User: The target is an anti-anti-sigma factor family protein from Tolumonas, and the binder is a nanobody.

Target sequence: MKLTGNLDAVQVTQLWPGREELFRQNELDVSSVNKIDSAGVAFLVKWAQACQATNQRLLVQGASPELVQLISLYGVSALFDLASSQ

Starting nanobody: DVQLVESGGGLVQPGGSLRLSCAASGRTSSLSSMGWFRQAPGKEREFIGAIGLTVSIEYYAVSEKGRFTISRDNSKNTLYLQMNSLRPEDTAVYYCAAKRGRNFMMRRDNVDYWGQGTLVTVSS

The two are predicted to dock like this:
Amino acid sequence: MKLTGNLDAVQVTQLWPGREELFRQNELDVSSVNKIDSAGVAFLVKWAQACQATNQRLLVQGASPELVQLISLYGVSALFDLASSQ
Amino acid sequence: DVQLVESGGGLVQPGGSLRLSCAASGRTSSLSSMGWFRQAPGKEREFIGAIGLTVSIEYYAVSEKGRFTISRDNSKNTLYLQMNSLRPEDTAVYYCAAKRGRNFMMRRDNVDYWGQGTLVTVSS
């Protein structure tokens, strides 16, 4: 699963109707995401929680250093498997 | 209504590459996603991957990870499928698909429009 553009309140509103099927995926590539806000982080948290409910973990690939820091700042790092795409 | 026309199919050797095109015409503004399926002889149509038209997302069947890439040209309403490292088991009729509605997640049972298909044969 690959997201592009921004992950913000506008994009989250567009993604929300498909969330049940989307949240069955446990791998997410964010290497092409330009900006993320608090709505975007909240969406990723809900996704990670949905994976956890089925004994899986969300692998987030290509997270920028800024996203990793933001996830850490919000205290939600334990929900994610974070991988940098090098 | 929406019409989908695939092109670019043909004969290719194992290990080769092929790029398929799907031209969409008609009332395409209602579409939420477009994607590719394929059907080998004696099998059901299987999902390859899709791209959101109203959301910025791409997704693929797990079995096709890393070999196939979907892209589109927004100005031409054209969807592409780049296929690399082709194998004899990739031989199938490849179908373009399009779906309407708020739920952009594509499945075989929720596709609204199908193309006619283009044959890809992978053989030495």
């Amino acid at each position: 699963m690959k997201l592009t553009g921004n992950l913000d309140a506008v994009q989250v509103t567009q993604l929300w109707p498909g969330r049940e099927e989307l949240f069955r995926q446990n791998e997410l590539d964010v290497s092409s995401v330009n900006k993320i806000d608090s709505a975007g982080v909240a969406f990723l948290v809900k996704w990670a929680q949905a994976c956890q409910a089925t004994n899986q973990r969300l692998l987030v690939q290509g997270a920028s250093p800024e996203l990793v820091q933001l996830i850490s700042l919000y205290g939600v790092s334990a929900l994610f498997d974070l991988a940098s795409s090098q | 209504d929406v019409q989908l026309v695939e092109s670019g199919g043909g004969l290719v050797q194992p290990g080769g590459s092929l790029r398929l095109s799907c031209a969409a015409s008609g009332r395409t503004s209602s579409l939420s996603s477009m994607g590719w399926f394929r059907q080998a002889p004696g099998k059901e149509r299987e999902f390859i991957g899709a791209i959101g038209l109203t959301v910025s997302i791409e997704y693929y069947a797990v079995s096709e990870k890393g070999r196939f890439t979907i892209s589109r040209d927004n100005s031409k309403n054209t969807l592409y499928l780049q296929m690399n490292s082709l194998r004899p088991e990739d031989t199938a009729v490849y179908y373009c698909a399009a779906k309407r509605g708020r739920n952009f997640m594509m499945r075989r049972d929720n596709v609204d429009y199908w193309g006619q298909g283009t044959l890809v044969t992978v053989s030495s």

Where do they meet?

Reply: The site spans the target's opening strand, Met1 to Leu3, the loop from Thr4 to Asn6, and a partly helical stretch from Gln11 to Gln25. The binder's CDR2 pairs backbone to backbone with target Lys2 and Thr4, while CDR3 lies around target Pro17, Gly18 and Glu21. Numbering runs sequentially along each chain, without an antibody scheme. All structures and binding outcomes here are computed, not measured. Each design is compared with the template, the best design so far.

User: Binder Ser56 rests on target Thr4, sharing a backbone hydrogen bond, and binder Phe104 lies against target Leu15 and Gly18. What does p.Ser56Arg + p.Phe104Arg do?

Reply: It ranks worse, so the starting nanobody remains the template. No reliable binding arrangement emerges. Long, charged side chains may fit poorly here, but neither replacement can be singled out.

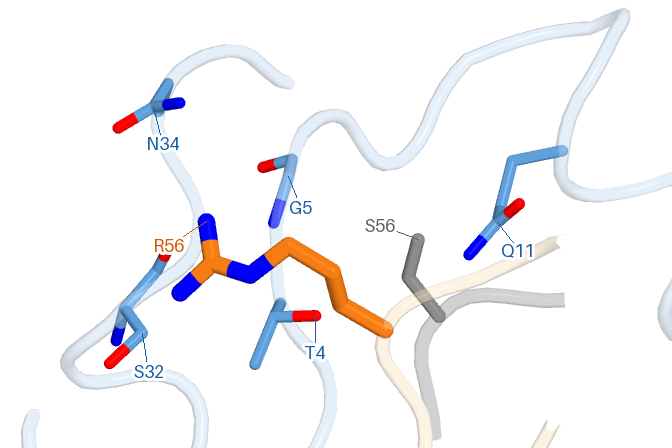
Binder p.Ser56Arg is overlaid on the earlier pose, with the old side chain gray, the new one orange, and target residues including Thr4, Gly5 and Gln11 blue. Each close-up shows one of several predicted models, with close polar atoms joined by dashes; the text goes by what most predictions agree on, which may be fewer bonds.

User: What about p.Ser56Asn, at that same contact with target Thr4?

Reply: This design is predicted to bind more tightly and becomes the template. Asn56 keeps the backbone pairing, adds a side-chain hydrogen bond to the backbone of target Thr4, and touches target Gln11, which also bonds to its backbone. The amide probably reaches partners that serine's shorter hydroxyl cannot.

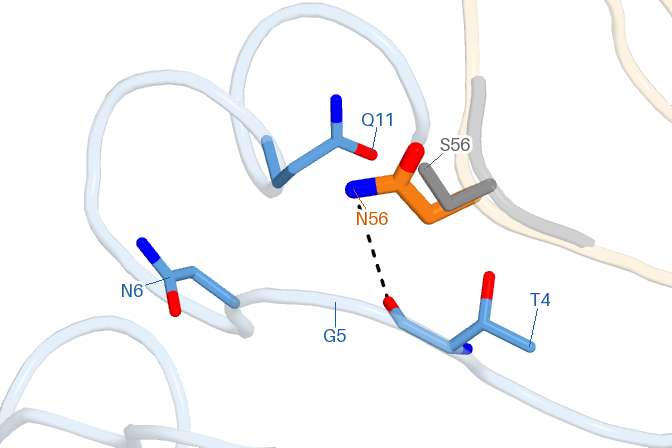
Binder p.Ser56Asn is shown with target Thr4, Gly5, Asn6 and Gln11.

User: Binder Asn56 now engages target Thr4 and Gln11, while binder Glu58 touches target Lys2 and pairs with its backbone. How does p.Asn56Ser + p.Glu58Gln fare?

Reply: Predicted binding is weaker. Both backbone pairings survive, but the contacts with target Gln11 and the packing against Lys2 disappear. Losing the amide at 56, the charge at 58, or both could be responsible.

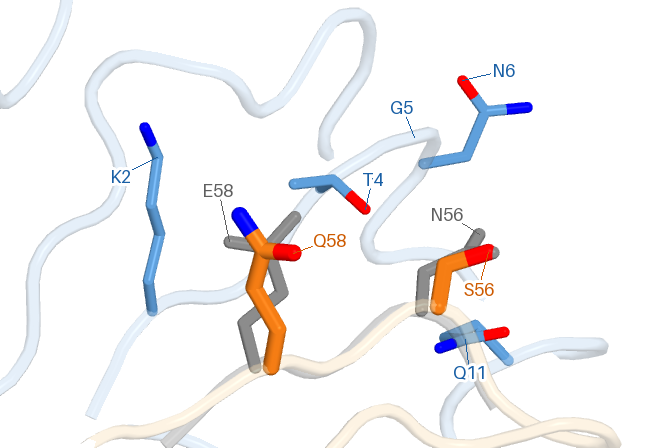
Binder p.Asn56Ser + p.Glu58Gln appears beside target Lys2, Thr4 and Gln11.

User: And p.Asn56Pro, where the binder's backbone bonds to target Thr4 and Gln11?

Reply: It ranks worse, and the nanobody cannot be placed with confidence. Proline lacks a backbone NH and restricts the chain's shape, which probably disrupts the pairing.

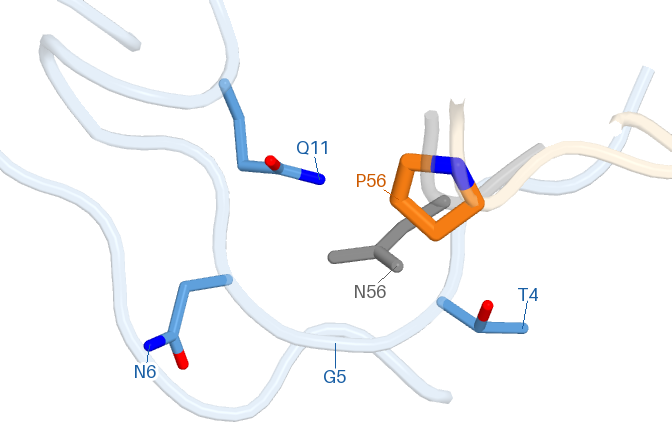
Binder p.Asn56Pro is drawn with target Thr4, Gly5, Asn6 and Gln11.

User: Binder Tyr59 leans on target Met1. What happens with p.Tyr59His?

Reply: The design ranks better, and His59 joins the template. It still touches target Met1. Elsewhere, binder Asn56 gains a hydrogen bond to the backbone of target Asn6, and binder Asn103 and Met105 gain packing against target Glu21 and Gln25, respectively. Binder Phe104 leaves target Leu15 and Gly18. The smaller ring may let the whole interface settle differently.

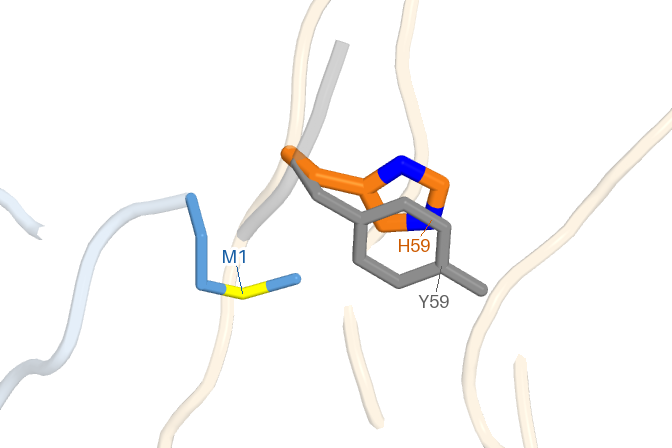
Binder p.Tyr59His is shown next to target Met1.

User: Binder His59 touches target Met1, and binder Met105 nestles among target Met1, Glu21, Leu22 and Gln25. What of p.His59Ile + p.Met105Gln?

Reply: It is predicted to bind far more weakly, with no dependable structure to inspect. Glutamine may be too polar for methionine's partly greasy niche, and branched isoleucine may be a poor substitute for a flat ring, but their effects cannot be separated.

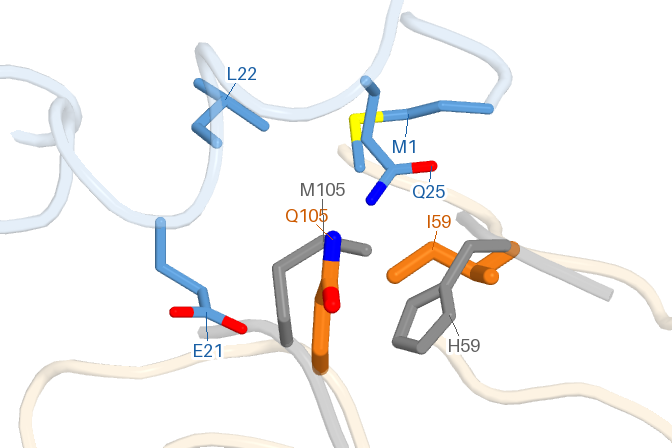
Binder p.His59Ile + p.Met105Gln appears with target Met1, Glu21, Leu22 and Gln25.

User: Binder Val55 sits against target Gln14 and Leu15, and binder Arg107 forms a salt bridge with target Glu21. How about p.Val55Ile + p.Arg107Tyr?

Reply: That design ranks far worse. Ile55 touches the same neighbours, while Tyr107 trades the salt bridge for a hydrogen bond. Binder Asn56 loses its bonds to target Asn6 and Gln11, and binder Asn103 its bond to target Glu21. Lost charge pairing and crowding at 55 are both plausible causes.

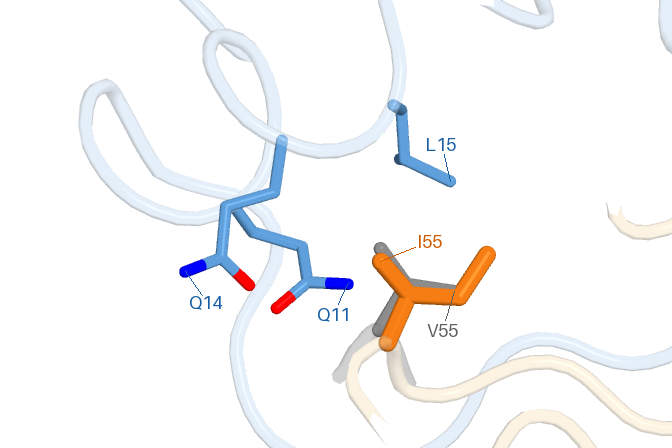
Binder p.Val55Ile is drawn beside target Gln11, Gln14 and Leu15.

User: What does p.Met105Phe do in the niche formed by target Met1, Glu21, Leu22 and Gln25?

Reply: Weaker binding is predicted. Of those partners, Phe105 keeps only Glu21, and binder Asn103 stops packing there. Binder Ile57 reaches target Leu22 and binder Phe104 regains target Leu15 and Gly18, apparently without compensating. A flexible chain seems to follow this surface better than a rigid ring.

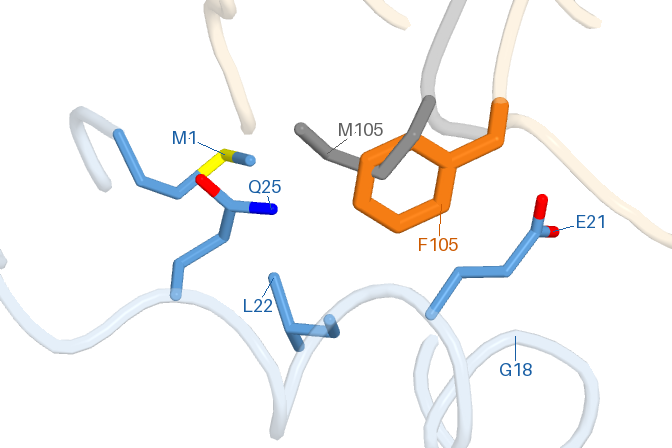
Binder p.Met105Phe is shown among target Met1, Gly18, Glu21, Leu22 and Gln25.

User: Binder Glu58 pairs with target Lys2 through the backbone. Does p.Glu58Ser matter?

Reply: Yes, it ranks worse. The pairing persists and binder Phe104 picks up target Leu15, but binder Asn56 loses its bonds to target Asn6 and Gln11. Glutamate may help position CDR2 or attract the nearby lysine, although no salt bridge appears between them.

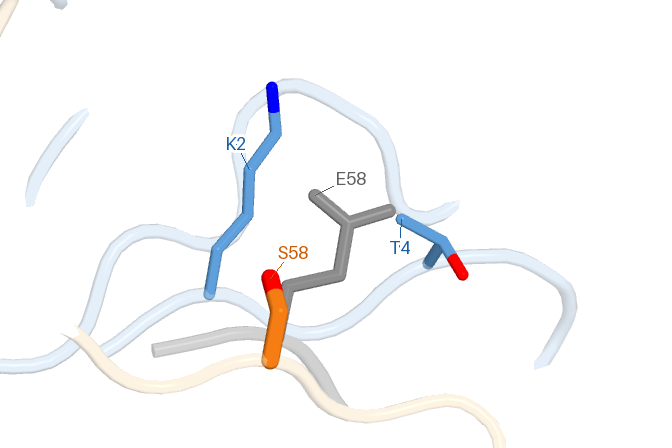
Binder p.Glu58Ser appears alongside target Lys2 and Thr4.

User: In this template, binder Asn56 bonds to target Thr4, Asn6 and Gln11. What does p.Asn56Ser do alone?

Reply: It is predicted to bind more weakly, so Asn56 stays. Serine retains only the pairing and packing with target Thr4, supporting the idea that asparagine's reach matters.

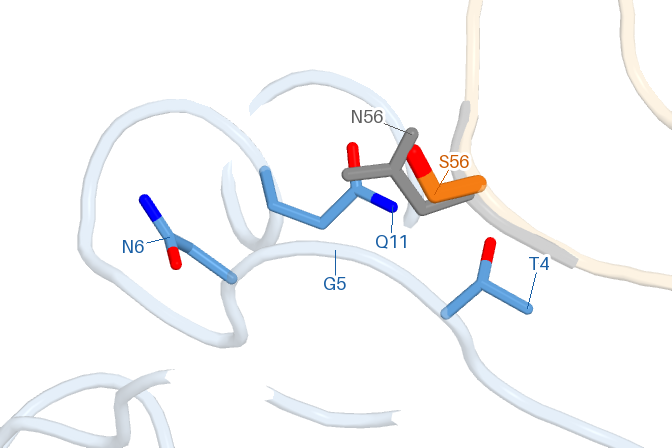
Binder p.Asn56Ser is drawn with target Thr4, Gly5, Asn6 and Gln11.

User: Binder Thr54 only grazes target Gln11 and Gln14, while binder Asn103 touches and hydrogen-bonds to target Glu21. How does p.Thr54Tyr + p.Asn103Lys compare?

Reply: It ranks better, and both replacements enter the template. Tyr54 lies against target Gln14, and its backbone bonds to target Gln11. Lys103 gives up target Glu21 and just brushes Pro17 and Gly18, while binder Phe104 settles onto target Leu15, Gly18 and Leu22. The added packing may explain the gain, though this design cannot divide the credit.

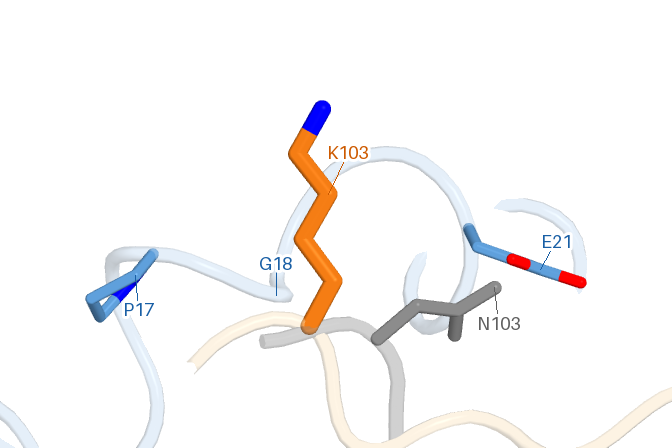
Binder p.Asn103Lys is shown near target Pro17, Gly18 and Glu21.

User: Given that light contact with target Pro17 and Gly18, what comes of p.Lys103Trp?

Reply: Predicted binding is far weaker. Trp103 reaches target Glu20 and Glu21, but binder Phe104 and Met105 both lose target Leu22. The bulky ring may pull its neighbours off that hydrophobic contact, and the replacement also removes a positive charge near two acids.

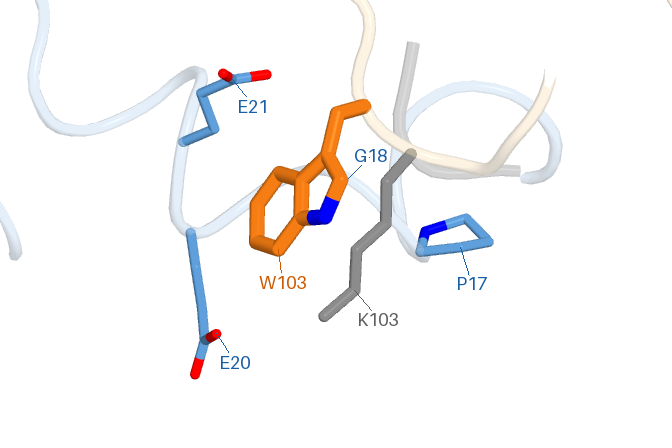
Binder p.Lys103Trp appears with target Pro17, Gly18, Glu20 and Glu21.

User: Binder Tyr54 rests on target Gln14 and bonds through its backbone to target Gln11. What about p.Tyr54Ile?

Reply: The design ranks worse. Ile54 keeps both interactions, so the contacts do not explain the difference. Tyrosine's broad ring may simply cover the glutamine better.

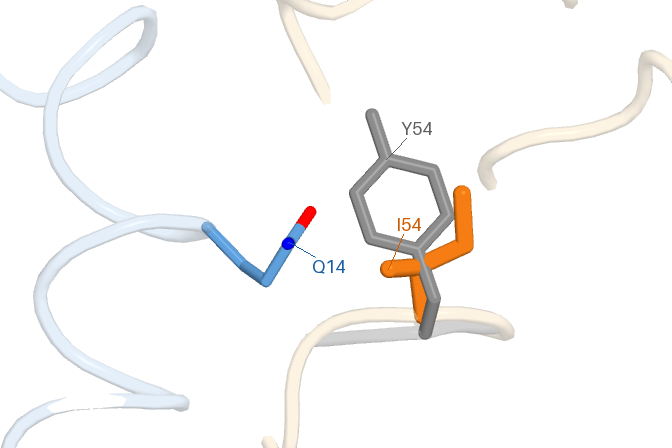
Binder p.Tyr54Ile is drawn against target Gln14.

User: And p.Tyr54Thr + p.Asn56Ala, changing the binder's ring on target Gln14 and its amide beside target Thr4, Asn6 and Gln11?

Reply: This pair ranks far worse. Thr54 hardly reaches target Gln11 or Gln14, and Ala56 holds only target Thr4. Alanine has no side-chain hydrogen bonds to offer, and the losses at both positions probably contribute.

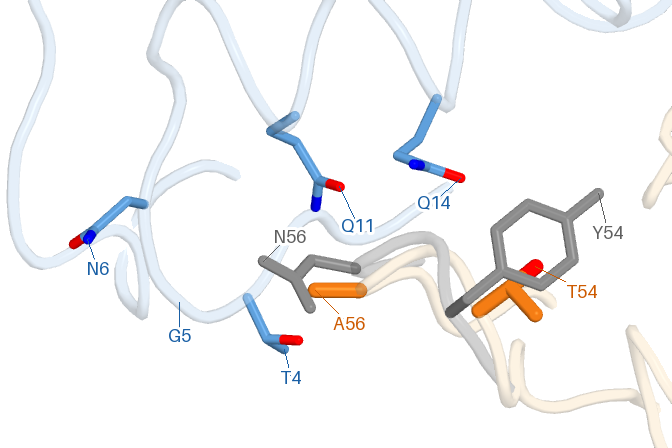
Binder p.Tyr54Thr + p.Asn56Ala is shown with target Thr4, Asn6, Gln11 and Gln14.

User: Binder Arg102 lies against target Pro17. What is the effect of p.Arg102Ala?

Reply: The nanobody is predicted to bind more weakly. Ala102 merely skims target Pro17 and Gly18, and binder Met105 loses target Leu22. Arginine's long side chain likely supplies packing surface and helps hold CDR3 in place.

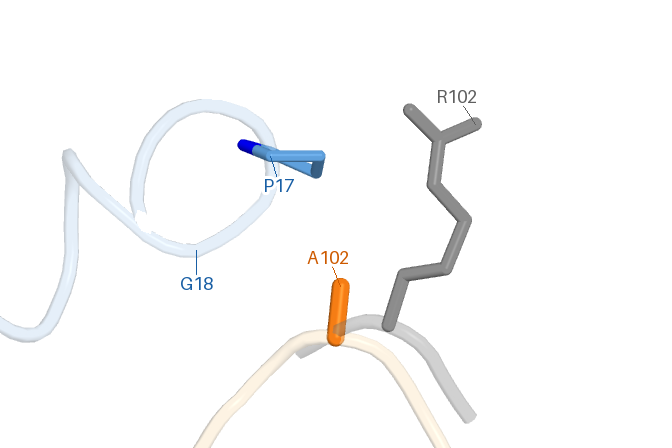
Binder p.Arg102Ala appears beside target Pro17 and Gly18.

User: Binder Val55 still contacts target Gln14 and Leu15. How does p.Val55Tyr do?

Reply: It ranks far worse, and its placement on the target is uncertain. The space against this helix is probably too tight for tyrosine. That would fit the earlier Ile55 design, although it carries a second replacement.

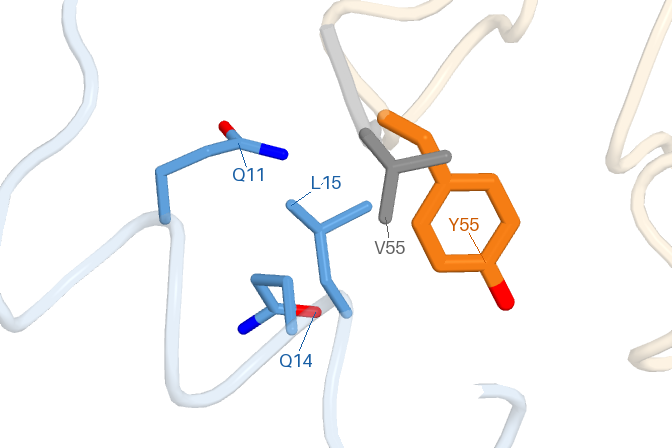
Binder p.Val55Tyr is drawn near target Gln11, Gln14 and Leu15.

User: Binder Asn56 bonds to target Thr4, Asn6 and Gln11, and binder Lys103 brushes target Pro17 and Gly18. What happens with p.Asn56Ser + p.Lys103Asp?

Reply: Much weaker binding is predicted, so the template is unchanged. Ser56 keeps only target Thr4, binder Tyr54 loses its bond to target Gln11, and Asp103 presses a negative charge against target Glu21. Repulsion probably adds to the cost already seen for serine.

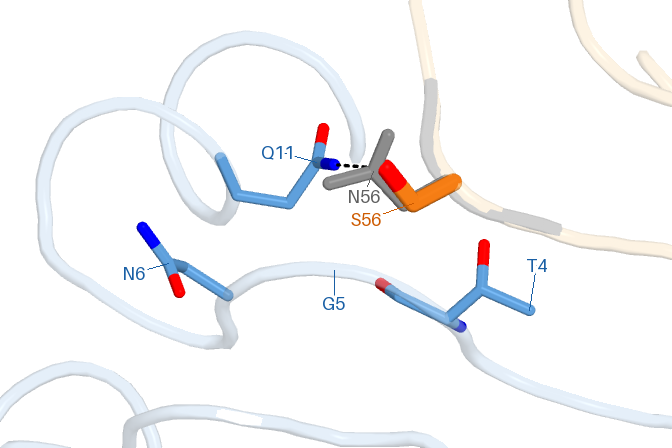
Binder p.Asn56Ser is shown beside target Thr4, Gly5, Asn6 and Gln11.

User: Which design is best overall?

Reply: The one carrying p.Thr54Tyr + p.Ser56Asn + p.Tyr59His + p.Asn103Lys. It ranks far better than the start, and its interface is predicted with confidence.

Final sequence: DVQLVESGGGLVQPGGSLRLSCAASGRTSSLSSMGWFRQAPGKEREFIGAIGLYVNIEHYAVSEKGRFTISRDNSKNTLYLQMNSLRPEDTAVYYCAAKRGRKFMMRRDNVDYWGQGTLVTVSS

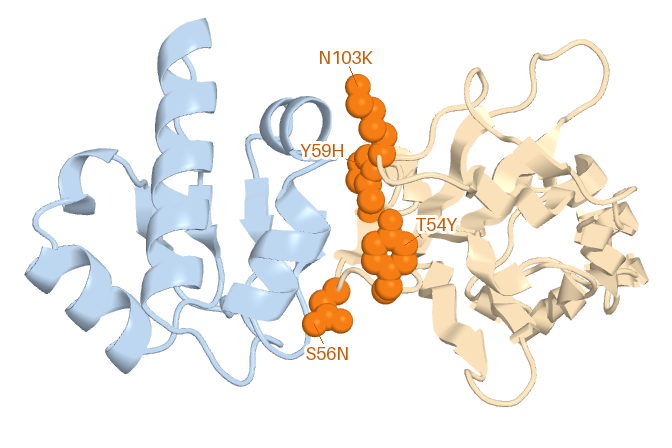
The whole final complex shows the target in pale blue, the binder in pale orange, and side chains that differ from the start as orange spheres.

User: What does this target want from a binder?

Reply: The predictions favor a CDR2 whose backbone pairs with target Thr4 and Lys2 through positions 56 and 58. Asparagine suits 56, where its amide also reaches the target loop's backbone, and glutamate outranks serine at 58. Around them, the preferred binder has an aromatic Tyr54 on target Gln14, a compact Val55 against target Gln14 and Leu15, and Ile57 and His59 on target Met1.

In CDR3, they favor a long Arg102 over target Pro17, hydrophobic Phe104 and flexible Met105 around target Leu22, and a positive Arg107 paired with target Glu21. Lysine is favored at 103 despite little direct contact. The evidence for Phe104 and Arg107 is less direct, since neither is replaced alone.

They disfavor proline or short side chains at binder position 56, large rings at 55, 103 or 105, and trimming 102 to alanine. A negative charge beside target Glu21 is probably also best avoided.